The target was the acetolactate synthase small subunit from Eubacteriales.

Target sequence: MTQRNVISVCVNNGIGVLGRVTGLFSRRGYNIISLNVAETENLGISRMTIVAEGDEAVTEQLVKQLRKLYDVSEVKVLHDAVCREHIILKVGNGPASRQPVIEIANLFRAKVVNVGESRLMLELTGEPEKIDSFIGLLQPFGVKELVRTGISALERD

Starting minibinder sequence: GNKELLKKQKANVLEEDEDEVLIMLKARNSKEVIIKIADAARELAKELGAKPSLAIPQPSPDPNEVFLHFPVLIANSKKEEFLKATNQ

The two are predicted to dock like this:
């Protein structure tokens, strides 16, 4: 059964470490859906949050290979995590679009961060399904440019 | 009745806190049936005190089919009542 997995990889942040981790995924043909990387609370340690698609056996093999990398100090597959993503997008601001777009933004608690003559810019932070639903719901009004941070995630206590 | 049509439609919680829940109802059917589903969903949302909401058609590659996305923001205390009326 193929599913999306959230994999947390802590690395000793140094020259070339990102390339080595992503190269492992590339060489083994794993499909990375999103990647987020930033420093942690521990000096010199960064966390890579990788969403990848595969069945349980594929995921187990991936985790095993990641743990063999010198730079990798921790690998976890998250099962009950708090997940968030932040997006910014541009959407049409024509007479037929403006009011519906604003109503959708209000329902989703998105912020209008810029009002241009031809486009509105919106931002939203939320759980992955909420983010995907928001983007999808706006498609009829002309999503023009979209930037996504990728998923940030931590296992629940 | 039109409320029976809602029982067959998928509704998912997108986000919730102790006060409110955001639910997405999705349907796919002929245009005529989608209109009935949208009317029923609007009436249910109104009965449950939802803020005004929009029935939003989505693109479909099949000209005989319409996709409907209907976001609903209601009090969390009404969550189970909405979900019970759908997802059958």
């Amino acid at each position: 059964m193929t599913q999306r997995n959230v994999i947390s990889v802590c690395v000793n942040n140094g020259i070339g470490v990102l390339g080595r981790v992503t190269g492992l995924f590339s060489r083994r043909g794993y499909n990375i859906i999103s990647l987020n990387v930033a420093e942690t609370e521990n000096l010199g340690i960064s966390r890579m949050t990788i969403v990848a698609e595969g069945d349980e056996a594929v995921t187990e093999q991936l985790v095993k290979q990641l743990r063999k990398l010198y730079d990798v100090s921790e690998v976890k597959v998250l099962h009950d995590a708090v997940c968030r993503e932040h997006i910014i997008l541009k959407v049409g601001n024509g007479p037929a679009s403006r009011q519906p777009v604003i109503e959708i933004a209000n329902l989703f608690r998105a912020k209008v961060v810029n009002v241009g003559e031809s486009r509105l810019m919106l931002e939203l932070t939320g759980e992955p399904e909420k983010i995907d639903s928001f983007i999808g719901l706006l498609q009829p009004f002309g999503v023009k440019e979209l930037v996504r941070t990728g998923i940030s995630a931590l296992e629940r206590d | 009745g039109n409320k029976e049509l809602l029982k067959k439609q998928k509704a998912n919680v997108l986000e919730e806190d102790e006060d409110e829940v955001l639910i997405m109802l999705k349907a796919r059917n002929s245009k005529e049936v989608i209109i009935k589903i949208a009317d029923a969903a609007r009436e249910l949302a109104k009965e449950l005190g939802a803020k005004p909401s929009l029935a939003i058609p989505q693109p479909s590659p099949d000209p005989n089919e319409v996709f409907l996305h209907f976001p609903v923001l209601i009090a969390n205390s009404k969550k189970e009542e909405f979900l019970k009326a759908t997802n059958q």

All structures and changes in binding described here were predicted by computation, and none was observed experimentally.

## Candidate 1: E15D and P71A

Giving the binder E15D and P71A improved predicted binding. On strand 1, the shorter D15 kept the salt bridge to target K130. On strand 4, P71 had rested against target L107 and L137, whereas alanine only grazed that patch. Elsewhere, binder N12 gained a hydrogen bond to target E129, binder L22 and P52 met target L107, and binder L54 left target P100. The smaller side chains may have let the sheet settle differently, though neither edit could be credited alone. This candidate became the parent, the design on which further edits were made.

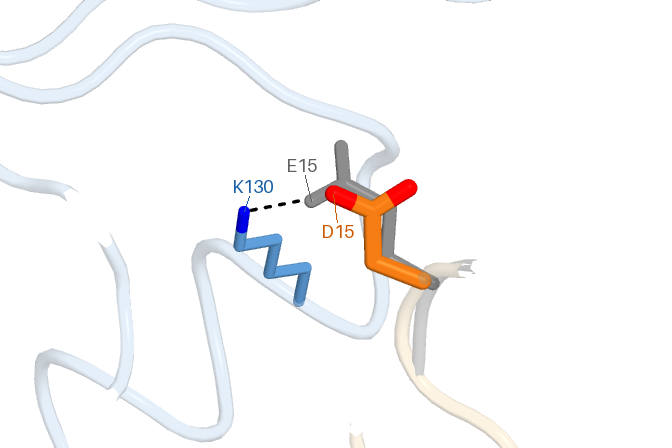
E15D beside target K130, with the old side chain gray, the new one orange and the target's residues blue. Throughout, dashed lines are the polar contacts of just the one model drawn; a bond that most other predictions lack is treated as absent in the text.

## Candidate 2: L73R

The modelled grip of the L73R variant on the target tightened. Leucine on strand 4 had scarcely reached target L107. Arginine lay against target L107 and R109 and hydrogen-bonded to the L107 backbone, gains that apparently outweighed the nearby positive charges of target R109 and K130. The edit was kept.

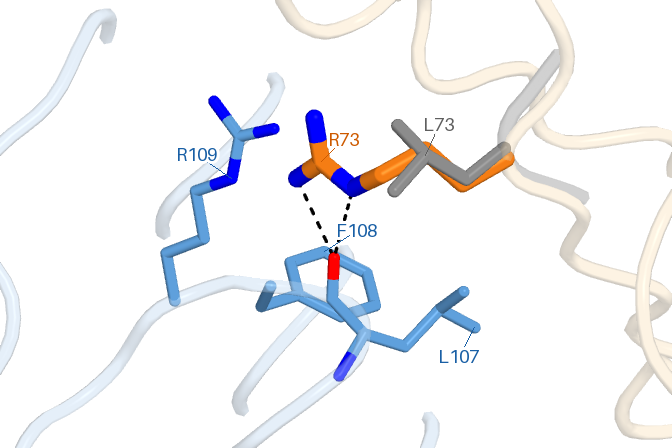
L73R with target L107, F108 and R109.

## Candidate 3: L22Y and I56V

With L22Y and I56V, predicted affinity fell sharply, and the binder could not be placed reliably. In the parent, L22 on strand 2 touched target L107 and F108, while I56 on strand 3 touched target I104, L137 and F141. Tyrosine may have crowded this hydrophobic surface, or valine covered too little of it. Both edits were dropped.

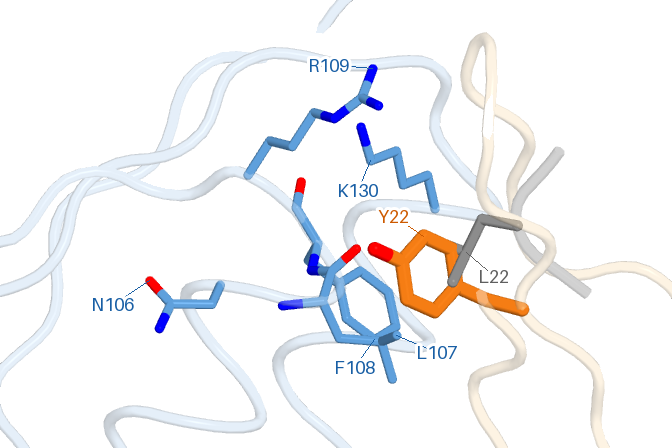
L22Y laid onto the parent's pose, near target L107, F108 and K130.

## Candidate 4: L14N and E20Q

With L14N and E20Q, computed binding weakened greatly, leaving no dependable bound structure. Binder L14 on strand 1 had nestled among target F108, E129, K130 and S133, and binder E20 on strand 2 had paired with target R109. Losing either the hydrophobic side chain or the charge could have been responsible. The parent was retained.

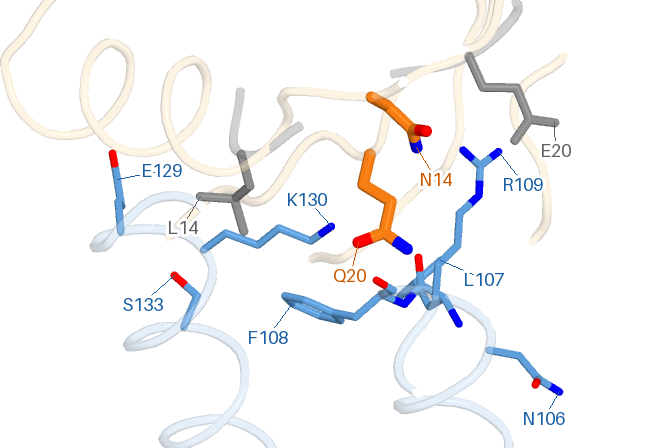
L14N and E20Q superimposed on the parent's pose, with target F108, R109, E129, K130 and S133.

## Candidate 5: N12T

Introducing N12T brought a large predicted loss of binding, with no convincing arrangement of the complex. Asparagine on strand 1 had touched and hydrogen-bonded to target E129. Threonine can also donate a hydrogen bond, but its shorter, branched side chain may not have reached. The edit was discarded.

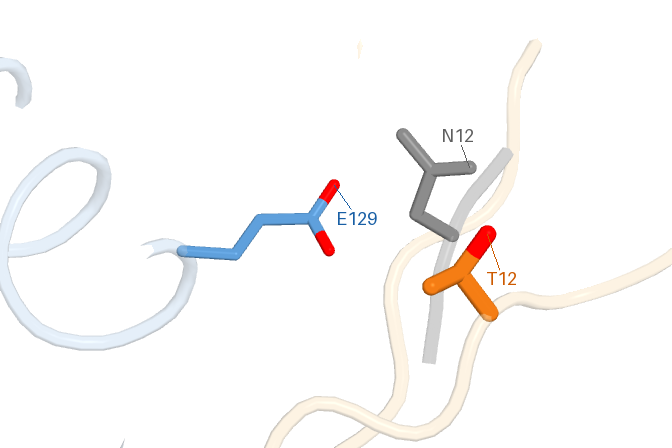
N12T beside target E129.

## Candidate 6: I56M and Q58M

The variant carrying I56M and Q58M was predicted to grip the target more tightly. On strand 3, M56 kept target L137 and F141 but released I104. Binder M58 gave up glutamine's hydrogen bond to the backbone of target G136, stayed against P140 and added L137. Binder N12 lost its packing against target E129 but kept the hydrogen bond. Flexible, nonpolar methionines plausibly suited this hydrophobic helix face, and both entered the parent.

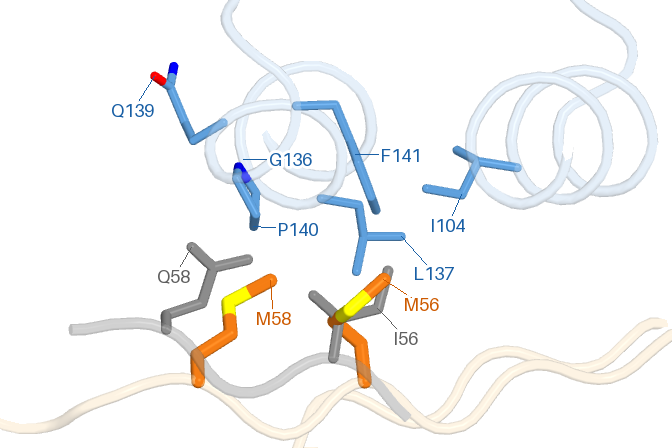
I56M and Q58M with target I104, G136, L137, P140 and F141.

## Candidate 7: N12T

With N12T made in the new parent, computed affinity again fell steeply, and the binder's placement was uncertain. Asparagine's hydrogen bond to target E129 had been its only steady contact, strengthening the inference that this bond mattered. N12 stayed.

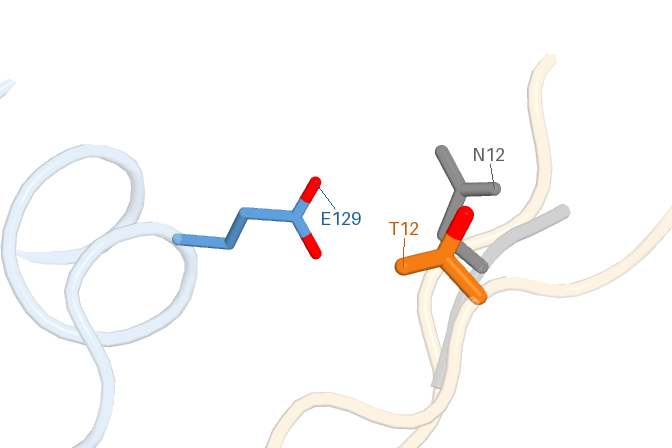
N12T and target E129.

## Candidate 8: I74M

With I74M, predicted binding weakened severely, and no trustworthy complex emerged. Binder I74 on strand 4 had made no lasting contact with the target, so the contacts did not explain the result. The edit was rejected.

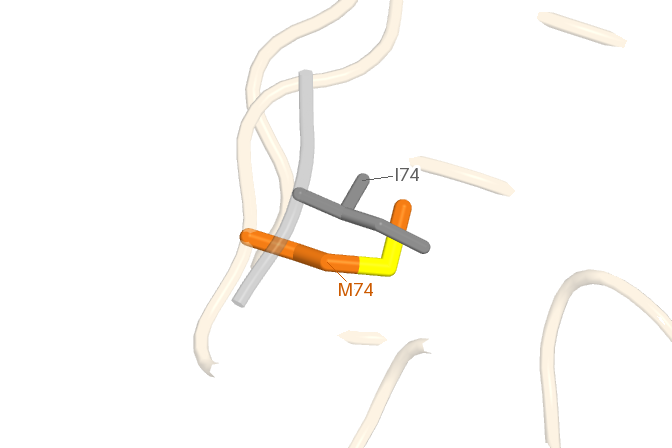
I74M laid onto the parent's pose, with no target residue near enough to draw.

## Candidate 9: N12K and E20Y

Taking on N12K and E20Y reduced the binder's predicted affinity. Binder K12 replaced the hydrogen bond to target E129 with a salt bridge. Binder Y20 lost the salt bridge to target R109, lying against it instead and hydrogen-bonding to the backbone of target L107.

The binder also shifted. Its D15, L22 and M56 gained contacts with target R109, K130 and E103, respectively, while its L14, M24 and P52 parted from target F108, L137 and L107. The new contacts probably failed to repay the lost hydrophobic packing. Neither edit was kept.

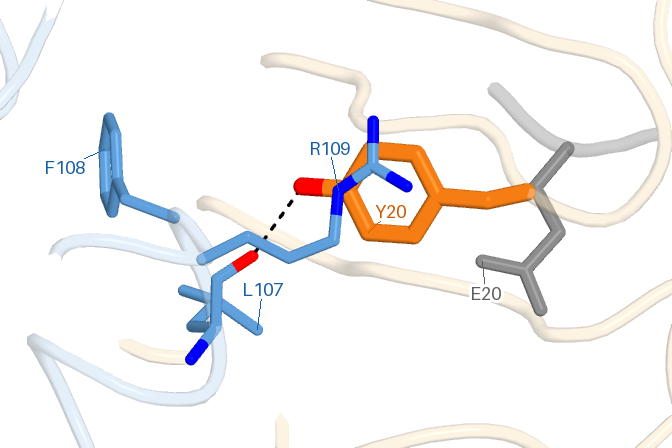
E20Y with target L107, F108 and R109.

## Candidate 10: M56I

The modelled grip of the M56I variant loosened. Isoleucine regained target I104 while keeping L137 and F141, so the contacts alone did not account for the decline. This reversal did show that methionine contributed at binder position 56 in this parent, and M56 remained.

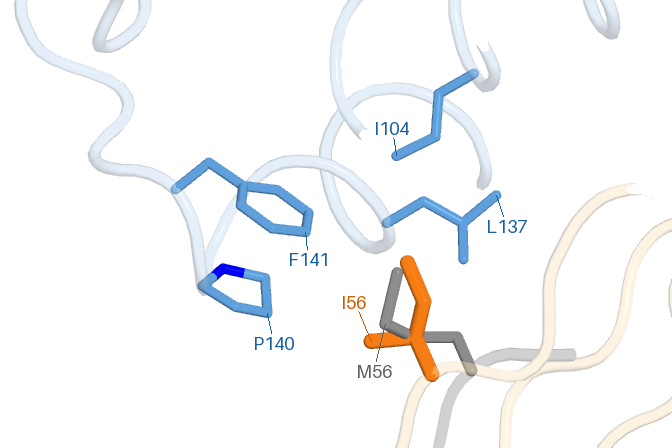
M56I among target I104, L137, P140 and F141.

## Candidate 11: D17E

With D17E, expected affinity fell dramatically, and the binding mode became uncertain. D17, in a binder loop, had formed a salt bridge with target R109. Glutamate preserved the charge, so its extra length or its effect on loop shape may have been the difficulty. The parent stood.

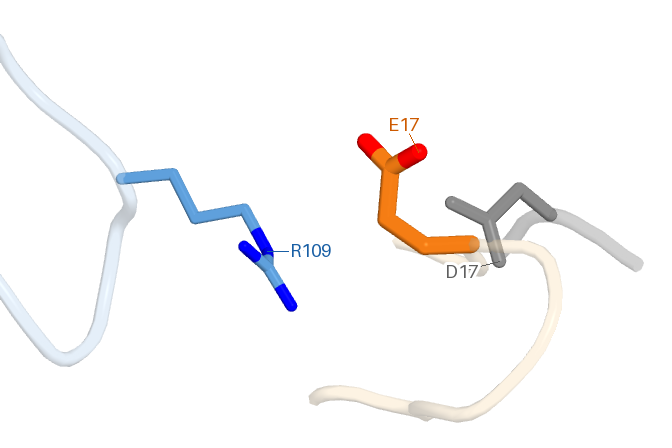
D17E beside target R109.

## Candidate 12: M56I and A75P

With M56I and A75P, predicted binding held roughly steady. Binder I56 again added target I104 to L137 and F141, while position 75 on strand 4 made no persistent target contact before or after. Since M56I alone had been unfavorable, proline may have compensated indirectly. The pair was not adopted.

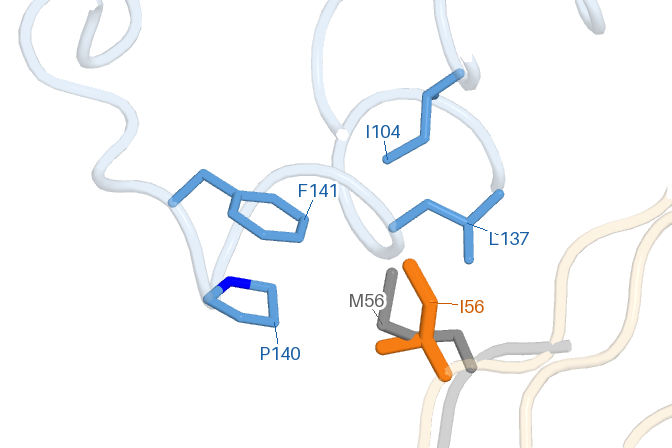
M56I with target I104, L137, P140 and F141.

## Candidate 13: P52E

Introducing P52E improved computed binding. Proline on strand 3 had leaned on target L107, whereas glutamate formed a salt bridge with target R109, which lost its bridge to binder D17. An acid on the strand was perhaps a better-placed partner for that arginine than one in the loop. This candidate became the parent.

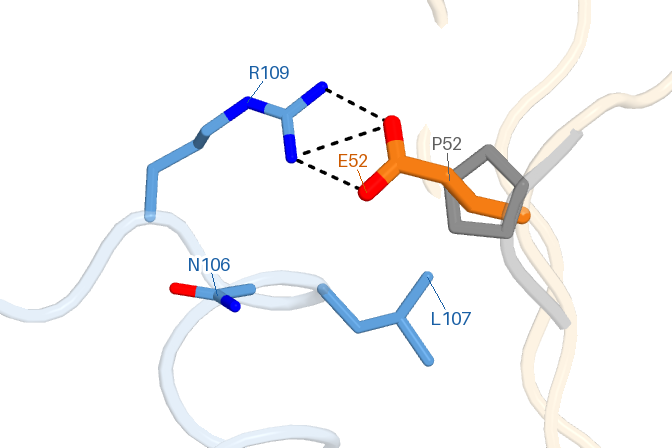
P52E with target N106, L107 and R109.

## Candidate 14: L54F

The predicted grip of the L54F variant neither tightened nor loosened appreciably. Leucine on strand 3 had touched target I104. The larger ring also reached target P100 and E103, and binder M56 picked up target P140. The added coverage apparently offered little net benefit, and L54 stayed.

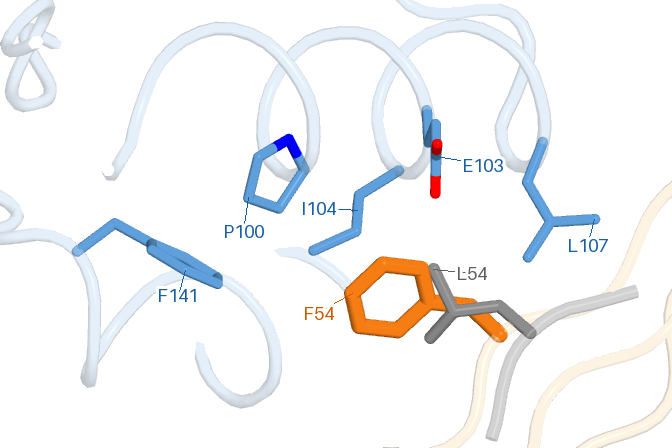
L54F near target P100, E103 and I104.

## Candidate 15: L54F and M56I

With L54F and M56I, modelled affinity stayed about where it was. Binder F54 kept target I104 and added P100 and F141, while binder I56 kept target F141 and exchanged L137 for P140. The ring may have made up for the loss of methionine nearby. The parent was unchanged.

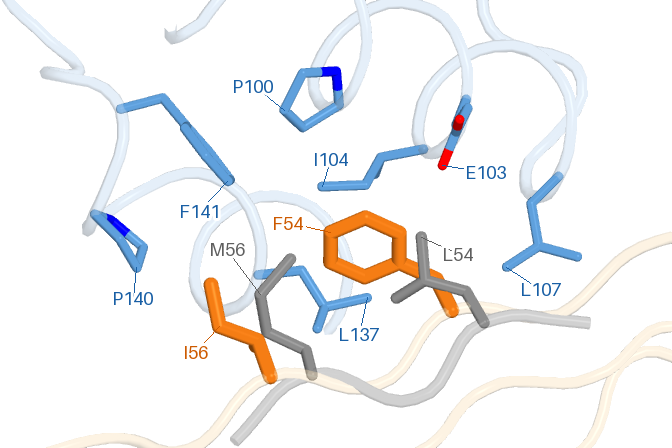
L54F and M56I with target P100, I104, L137, P140 and F141.

## Candidate 16: H69E and A71F

With H69E and A71F, predicted binding weakened. On strand 4, E69 lost histidine's contact with target L137, while F71 extended beyond target L107 to F108, S133 and L137. Binder M24 moved from target L137 to E129, and binder L54 gained target L107, but binder L14 and M56 lost target S133 and F141, respectively. The ring may have displaced its neighbors, or the acid may have suited the hydrophobic patch poorly. Both edits were dropped.

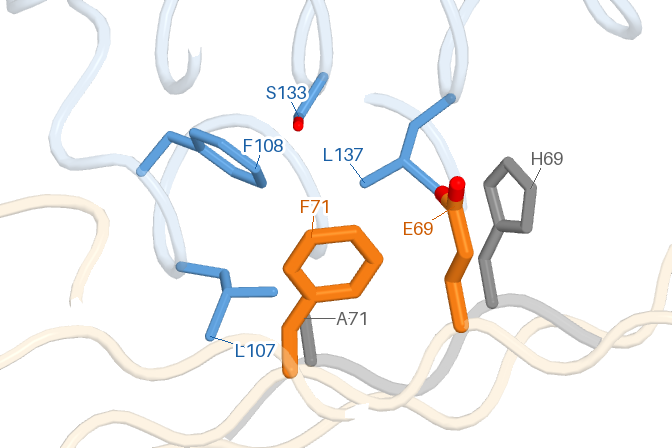
H69E and A71F with target L107, F108, S133 and L137.

## The resulting design

Candidate 13 was the best overall, carrying E15D, P52E, I56M, Q58M, P71A and L73R. Its interface was modelled with confidence, and it was predicted to bind far better than the starting design.

Final sequence: GNKELLKKQKANVLDEDEDEVLIMLKARNSKEVIIKIADAARELAKELGAKESLAMPMPSPDPNEVFLHFAVRIANSKKEEFLKATNQ

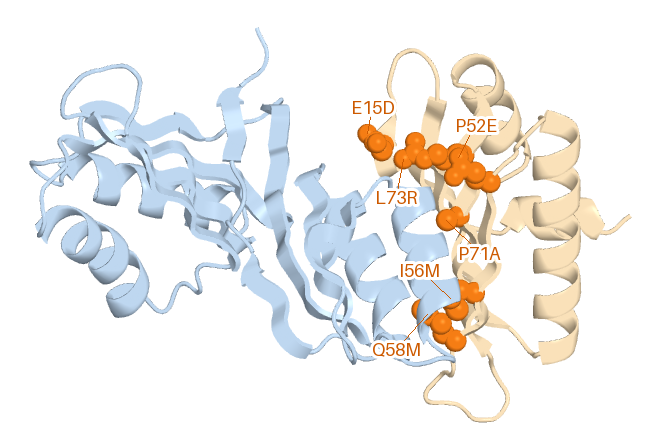
The final complex, with the target pale blue, the binder pale orange and the side chains that differ from the start as orange spheres.

The predictions favored a binder sheet that laid nonpolar side chains across the target's helices, around L107, F108, L137, P140 and F141. Binder L14, L22, M24, M56 and M58 supplied much of this surface, alongside H69 and a small A71. Position 54 accepted leucine or phenylalanine, and methionine outperformed isoleucine at 56 unless another edit accompanied the change.

Around that core, the favored polar partners were asparagine at binder position 12 for target E129, an acid at 15 for target K130, acids at 20 and 52 for target R109, and arginine at 73 for the backbone of target L107. The predictions argued against N12T, D17E and I74M, conservative as they looked. They also disfavored the pairs that put an aromatic ring at 22 or 71 or removed the acid at 20, although those edits were never tried alone.